A proline in a loop just beyond a helix is the most distinctive residue of this site on an Asp23/Gls24 family protein from Actinomycetes. The binder is a nanobody. Nothing here is measured: every structure and every effect on binding is predicted.

Target sequence: MTTEELAQQVAAAVRAHPAVARLDGGAFGAVATYLPGRRLVGVRIGEGDEPVEVAVVLHADQPIPEVVRALRRDVSRICGGAAVDITVSDLAIPDEA

Starting nanobody, the first running best: QVQLVESGGGLVQAGGSLRLSCGASGTTVSINGMGWYRQASGKQRELVASISIVGGTLYADSVKGRFTISRDNAKNTVYLQMNSLKPEDTAVYYCKAIRVTGDDTYDYWGQGTQVTVSS

Co-folded model of the target and the binder:
């Protein structure tokens, strides 16, 4: 599996989590993977013993520490047990009245 | 079109148990993440439990040790086993499903099932 394919799998799994509003590029857009013709925002696969980096916006009113732990575990599982850094860049306010 | 149908709600005495089910149906639907939310009267909807595409579970603190989420991927069905129910668990329980296709993400909600826990 290529680094690009792995990043796409991680991004799909993270976006599919019910507590996640969207992926985000982190500070200065640094968390990203470059694909042919586009940029995959929010996931960066590290080299060697570097952690996998994921940046997300979470829905507000979520148990933030528990969501971060769950995401870290899911991403680590996808990446064969790699260390994972999760950054919560923002909280999305519910659009309910 | 994905449609979610919850079942298993009802009236139960405190200390009792209920099992909620939520089935997803549609043409050819690949469901990636599923979860349960609840909304008590006058409160905001809150996440109760979720199960991810890789089987990872998450629980709200208020239900840990009492509720268990599981899924049957062959049936596209998610379950919530609710034990040791308390009056505070009274709410409408909603199933949520997330489908990811390429760069797109789709959220689906069920219509809700009432759970009432009497003291």

Numbering is sequential along each chain, not an antibody scheme. All mutations are in the binder.

## Variant 1

Problem: Is binding impaired by Asp103Gly with Thr105Val?

Solution: Yes, predicted binding is severely impaired. In CDR3, Asp103 forms a salt bridge with target Arg38 and a backbone hydrogen bond to target Arg15, which Thr105 grazes. The variant has no reliable pose; losing the charge may contribute, but neither mutation is isolated.

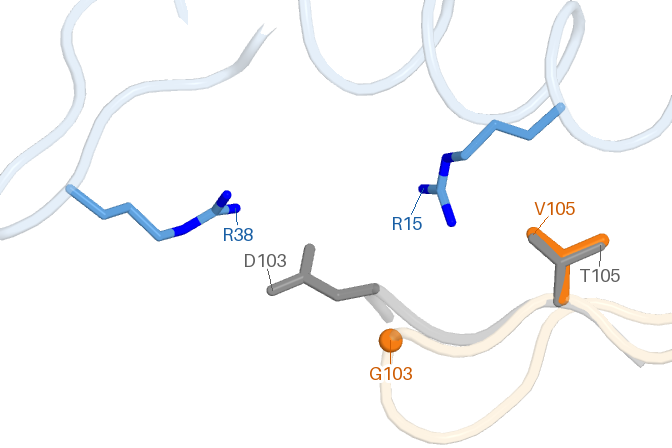
Asp103Gly and Thr105Val overlaid on the earlier pose near target Arg15 and Arg38, with old side chains gray, new ones orange and target residues blue. In every panel, a dashed line is a polar contact in that particular model; the discussion ignores those that don't recur across predictions.

## Variant 2

Problem: Does Ser52Thr make a weaker binder?

Solution: Yes, far weaker in the prediction. Ser52 in CDR2 hydrogen-bonds to target Asp74. Threonine keeps the hydroxyl yet yields no dependable pose, suggesting its extra methyl lacks room.

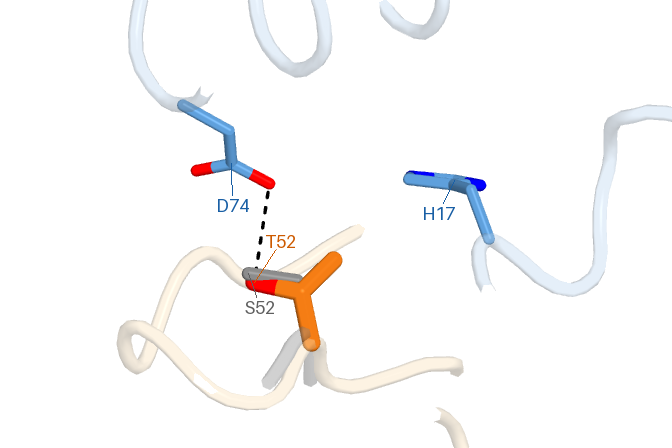
Ser52Thr beside target His17 and Asp74.

## Variant 3

Problem: Are Ser52Arg and Asp103Leu likely to hurt the interaction?

Solution: Yes, they are expected to hurt it badly. The pair removes the hydroxyl bonded to target Asp74 and the charge paired with target Arg38, and the pose becomes uncertain. Arginine complements aspartate but may be too large here.

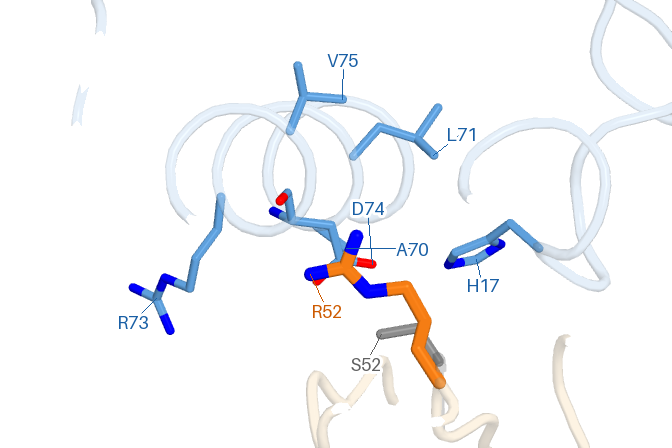
Ser52Arg overlaid on the earlier pose near target His17, Arg73 and Asp74.

## Variant 4

Problem: Would Ile98Phe be preferred over the running best?

Solution: No, the running best is predicted to bind far better. Ile98 in CDR3 rests against target Ala16 and Pro18. Phenylalanine gives no convincing complex, probably because its ring crowds them.

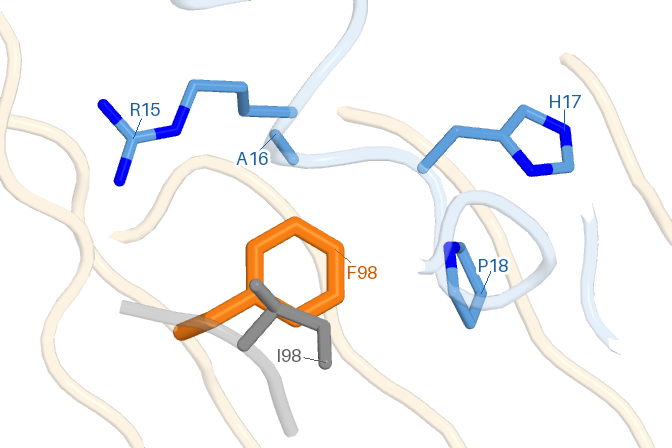
Ile98Phe beside target Ala16 and Pro18.

## Variant 5

Problem: Is binding impaired by Val100Trp?

Solution: Yes, modelled binding is greatly impaired. Val100 in CDR3 lies against target Ala12, Arg15 and Ala16. With tryptophan no pose is secure, suggesting this helix face needs something compact.

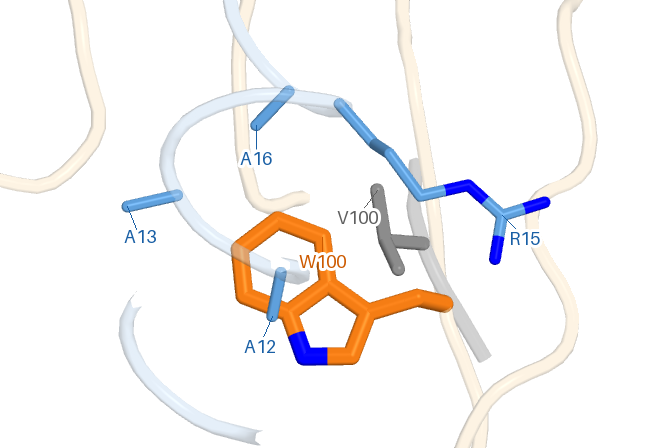
Val100Trp beside target Ala12, Arg15 and Ala16.

## Variant 6

Problem: Does Gly35Glu weaken the binder?

Solution: Yes, by a large predicted margin. Gly35 in CDR1 just brushes target Pro18. Glutamate leaves the placement unresolved, plausibly by forcing bulk and charge against a nonpolar ring.

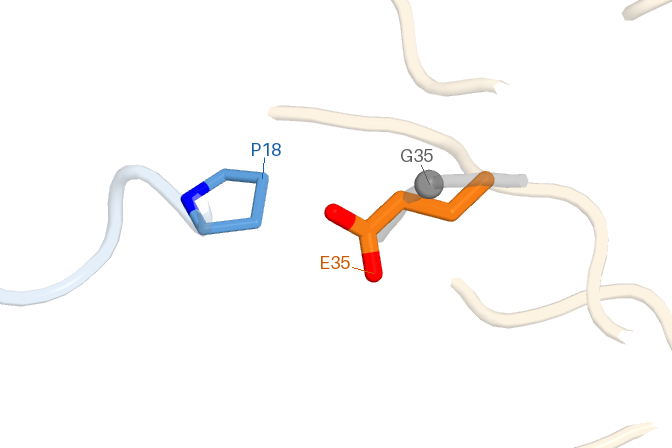
Gly35Glu beside target Pro18.

## Variant 7

Problem: Are Thr28Ile and Asp107Ser likely to hurt the interaction?

Solution: No, they are predicted to help, and this becomes the running best. Position 28 in CDR1 makes no lasting contact either way. In CDR3, Ser107 gains a hydrogen bond to target Asp95, which aspartate might repel, though the mutations are not separated. Binder Asp104 gains a backbone hydrogen bond to target Arg15, while binder Lys64 loses its salt bridge with target Glu66.

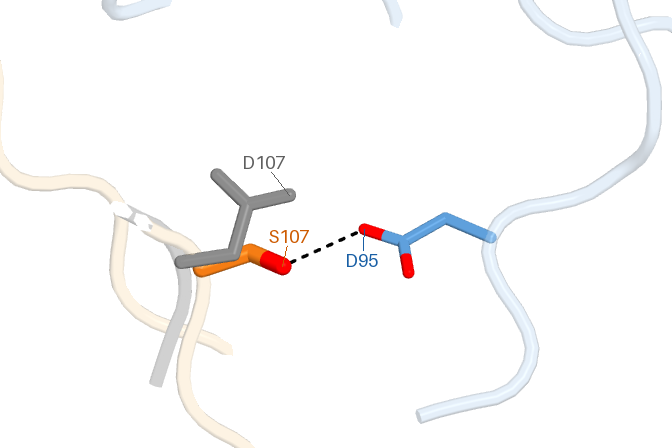
Asp107Ser beside target Asp95.

## Variant 8

Problem: Would Lys96Tyr be preferred over the running best?

Solution: No, computed binding strongly favors the running best. Lys96 in CDR3 hydrogen-bonds to the backbone of target Pro18 and forms a salt bridge with target Asp95. Tyrosine gives no trustworthy pose, presumably because a neutral ring cannot do both jobs.

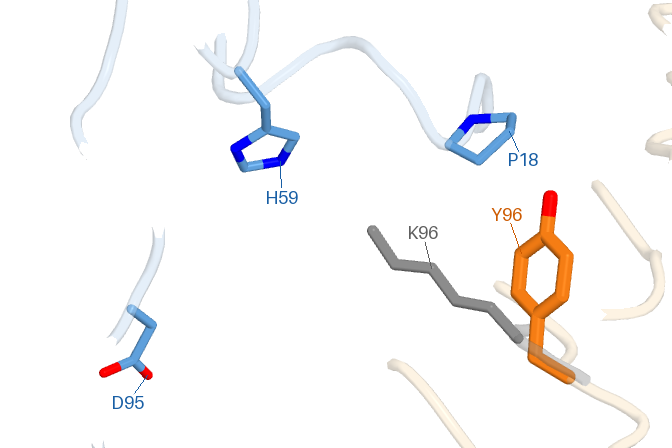
Lys96Tyr beside target Pro18, His59 and Asp95.

## Variant 9

Problem: Is binding impaired by Val100Phe with Thr105Asp?

Solution: Yes, heavily in the prediction. Val100 sits against target Arg15 and Ala16, and Thr105 now hydrogen-bonds to that arginine. The variant finds no clear pose. Crowding at 100 would fit the tryptophan result, but Asp105 may contribute.

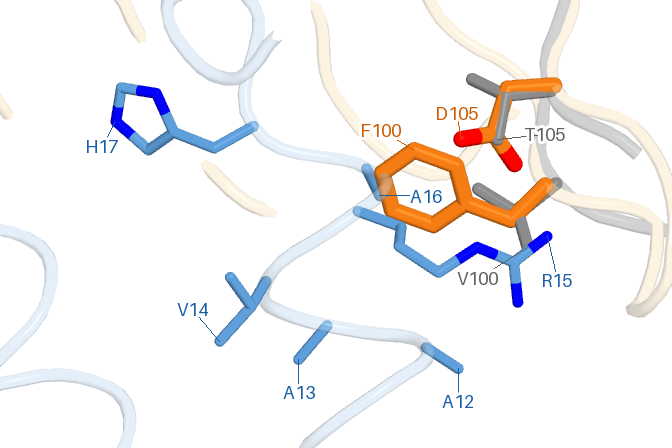
Val100Phe and Thr105Asp overlaid on the earlier pose near target Ala12, Arg15 and Ala16.

## Variant 10

Problem: Does Arg99Ser make a weaker binder?

Solution: Not weaker; it is predicted to be stronger and becomes the running best. Neither residue at this CDR3 position touches the target consistently, so contacts do not explain the gain.

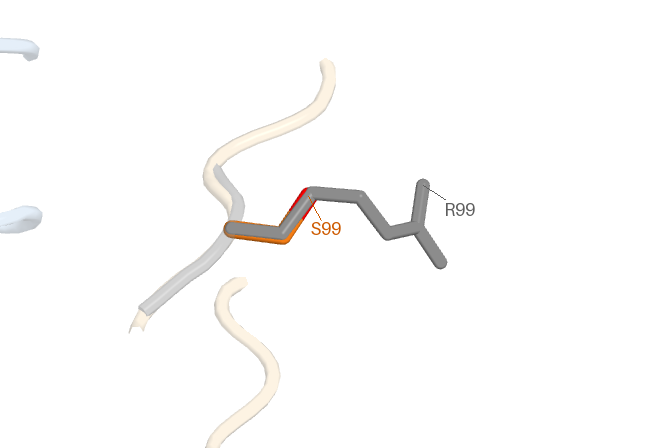
Arg99Ser, with no target residue close enough to draw.

## Variant 11

Problem: Are Asn32Lys and Tyr59Pro likely to hurt the interaction?

Solution: Yes, the expected harm is large. Asn32 in CDR1 leans on target Ala16, and Tyr59 in CDR2 skims target Glu66. No firm pose survives. Lysine might crowd the alanine, or proline might distort the binder's backbone.

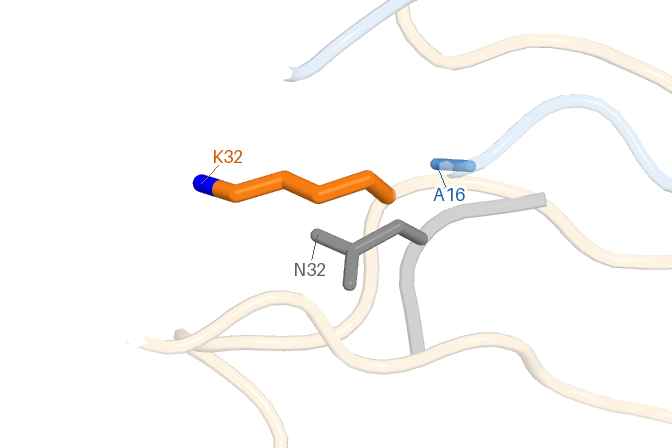
Asn32Lys beside target Ala16.

## Variant 12

Problem: Would Leu58Thr be preferred over the running best?

Solution: No, the running best is modelled to bind much better. Leu58 in CDR2 covers target Glu66, Val67 and Ala70. Threonine loses Ala70 but hydrogen-bonds to target His17, as binder Ser50 now does too. Binder Lys64 regains its salt bridge, but binder Ile53, Val54 and Lys96 lose, respectively, packing on target Ala13, packing on target Ile78 and the salt bridge to target Asp95. The new polar contacts apparently cannot compensate.

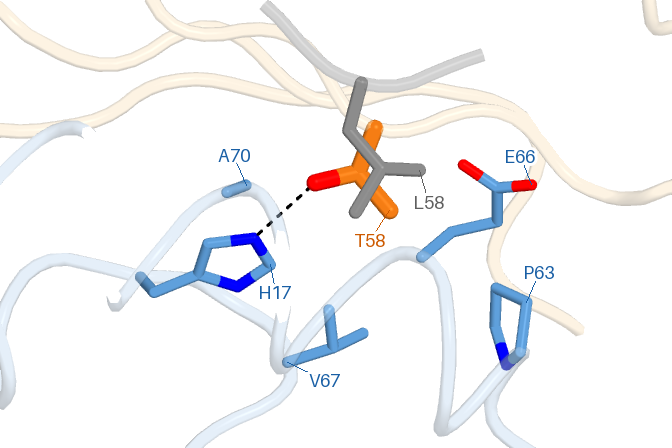
Leu58Thr beside target His17, Glu66, Val67 and Ala70.

## Variant 13

Problem: Is binding impaired by Ile31Arg with Ile98Val?

Solution: Not at all; predicted binding is enhanced, making this the running best. Position 31 in CDR1 has no persistent contact either way, and Val98 keeps target Ala16 and Pro18. Binder Gly33 gains a backbone-to-backbone hydrogen bond with Ala16, and binder Lys96 settles against target Asp95. Binder Asn32 leaves Ala16, and binder Tyr37 loses a hydrogen bond to target Gln62. Valine may allow closer approach, though its effect is not isolated.

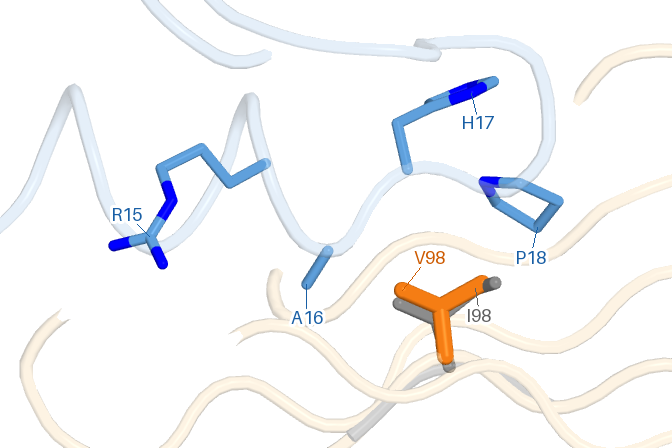
Ile98Val beside target Ala16 and Pro18.

## Variant 14

Problem: Do Ile53Leu and Asp103Leu make a weaker binder?

Solution: Yes, it is predicted to be weaker. Position 53 in CDR2 still meets target Ala13, and 103 keeps its backbone hydrogen bond to target Arg15. Binder Lys64 even leaves the like charge of target Arg69, so contacts do not account for the decline.

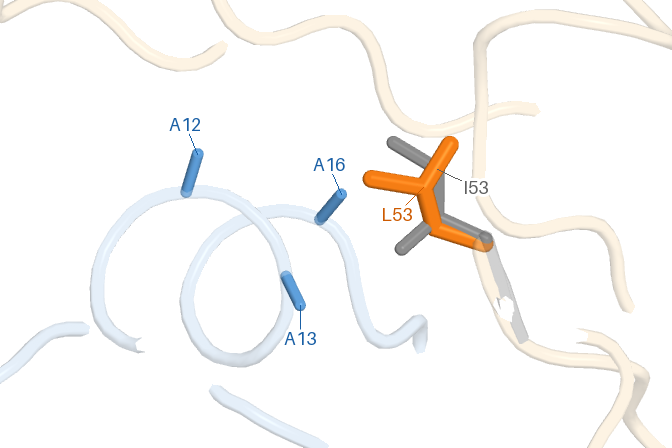
Ile53Leu beside target Ala12, Ala13 and Ala16.

## Variant 15

Problem: Is Ser107Pro likely to hurt the interaction?

Solution: Yes, it is expected to hurt greatly. Proline cannot donate serine's hydrogen bond to target Asp95 and may also bend CDR3. The complex cannot be placed reliably.

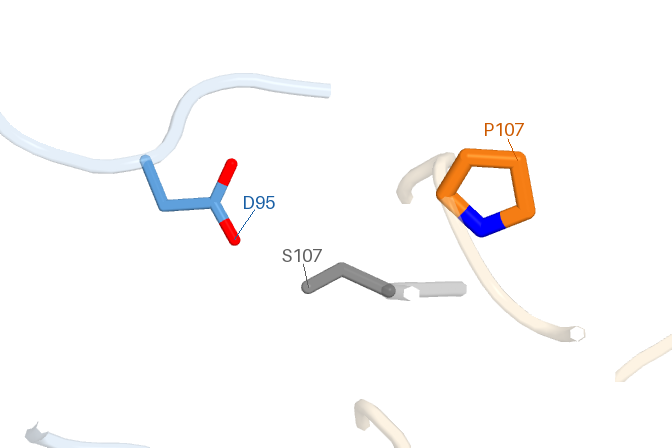
Ser107Pro overlaid on the earlier pose near target Asp95.

## Variant 16

Problem: Would Ser50Leu with Thr105Phe be preferred over the running best?

Solution: No, the running best is far ahead in predicted binding. Ser50 in CDR2 nestles against target Pro18, and Thr105 hydrogen-bonds to target Arg15. Both replacements add bulk and remove a hydroxyl, so either could explain the lack of a credible pose.

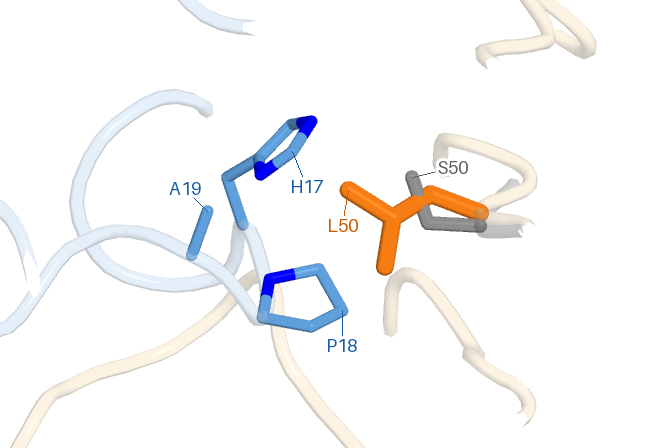
Ser50Leu overlaid on the earlier pose near target His17, Pro18 and Ala19.

## Variant 17

Problem: Is binding impaired by Gly33Asp with Ser52Gly?

Solution: Yes, computed binding is badly impaired, with no settled pose. Aspartate may obstruct the backbone contact between Gly33 and target Ala16, while glycine at 52 lacks the hydroxyl for target Asp74. Their shares cannot be separated.

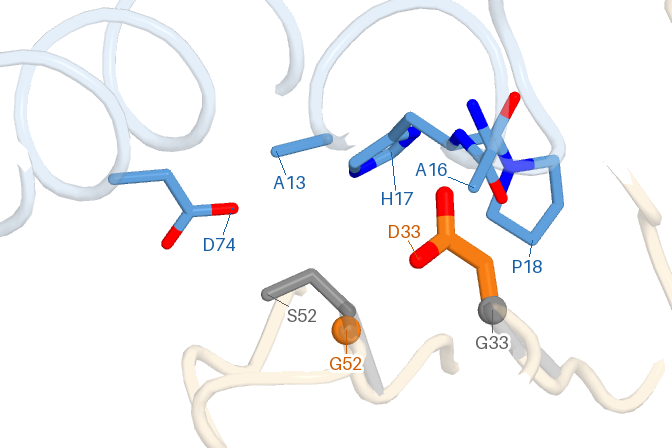
Gly33Asp and Ser52Gly overlaid on the earlier pose near target Ala16 and Asp74.

## Variant 18

Problem: Do Val98Ile and Ser107Asp make a weaker binder?

Solution: Yes, much weaker as modelled. Isoleucine adds bulk against target Ala16 and Pro18, and aspartate replaces a hydrogen bond to target Asp95 with possible repulsion. The pose becomes doubtful, although the starting design accommodates both residues, so context seems to matter.

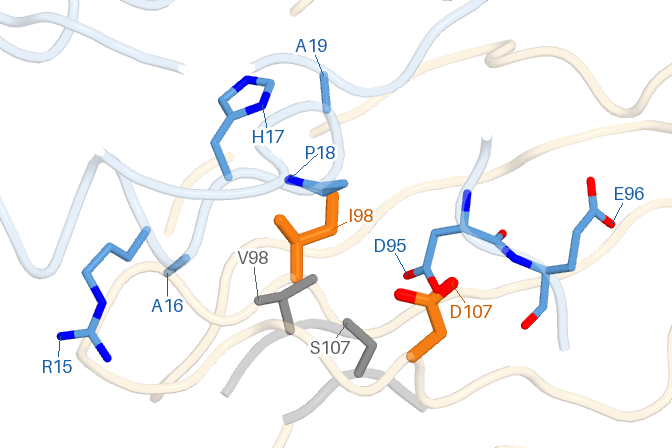
Val98Ile and Ser107Asp overlaid on the earlier pose near target Ala16, Pro18 and Asp95.

## Variant 19

Problem: Are Val98Ile and Gly102Ser likely to hurt the interaction?

Solution: Yes, they are predicted to hurt it. Ile98 still contacts target Ala16 and Pro18, but in CDR3 the backbone hydrogen bond to target Arg15 passes from position 102 to Thr101. Binder Gly33 loses its bond to Ala16, and binder Lys96 loses its packing and salt bridge with target Asp95. This partly reverses variant 13, hinting that valine fits better, though Ser102 could be responsible.

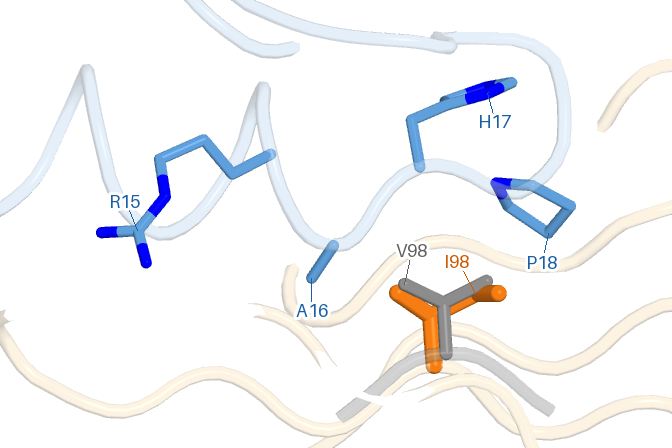
Val98Ile beside target Arg15, Ala16 and Pro18.

## What this target wants

The overall best is variant 13, carrying Thr28Ile, Ile31Arg, Ile98Val, Arg99Ser and Asp107Ser. It is predicted to bind far better than the starting design, with a confidently modelled interface.

Final sequence: QVQLVESGGGLVQAGGSLRLSCGASGTIVSRNGMGWYRQASGKQRELVASISIVGGTLYADSVKGRFTISRDNAKNTVYLQMNSLKPEDTAVYYCKAVSVTGDDTYSYWGQGTQVTVSS

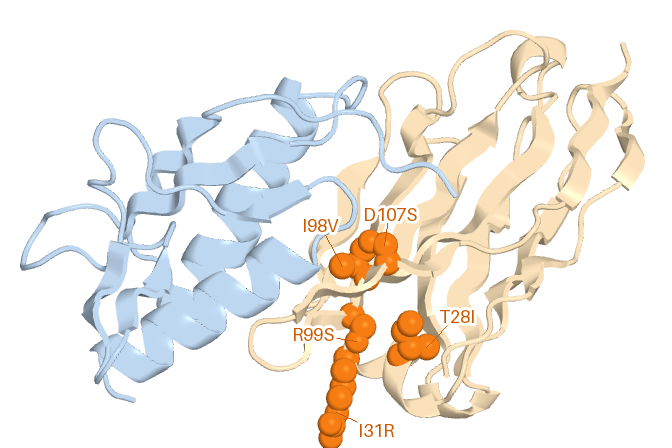
The final complex, target pale blue and binder pale orange, with side chains that differ from the start as orange spheres.

The predictions favor compact binder residues around target Ala16 and Pro18: glycine at 33 and 35, serine at 50, and valine at 98 and 100. Along the target helix spanning Glu66 to Ile78, they favor binder Ser52 bonded to Asp74, flanked by nonpolar Val54 and Leu58. Target Asp95 is best met by a positive charge at binder position 96 and a small hydrogen-bond donor at 107. Target Arg15 is held by the binder's backbone at 102 to 104 and by Thr105.

The predictions disfavor aromatic rings at binder positions 96, 98 and 100, glutamate at 35, threonine at 58 and proline at 107. Every replacement tried for Ser52 fares badly, though only threonine is tested alone. Evidence for positions 33, 50 and 105, and for avoiding aspartate at 107, rests on paired mutations, while Val54 is never varied.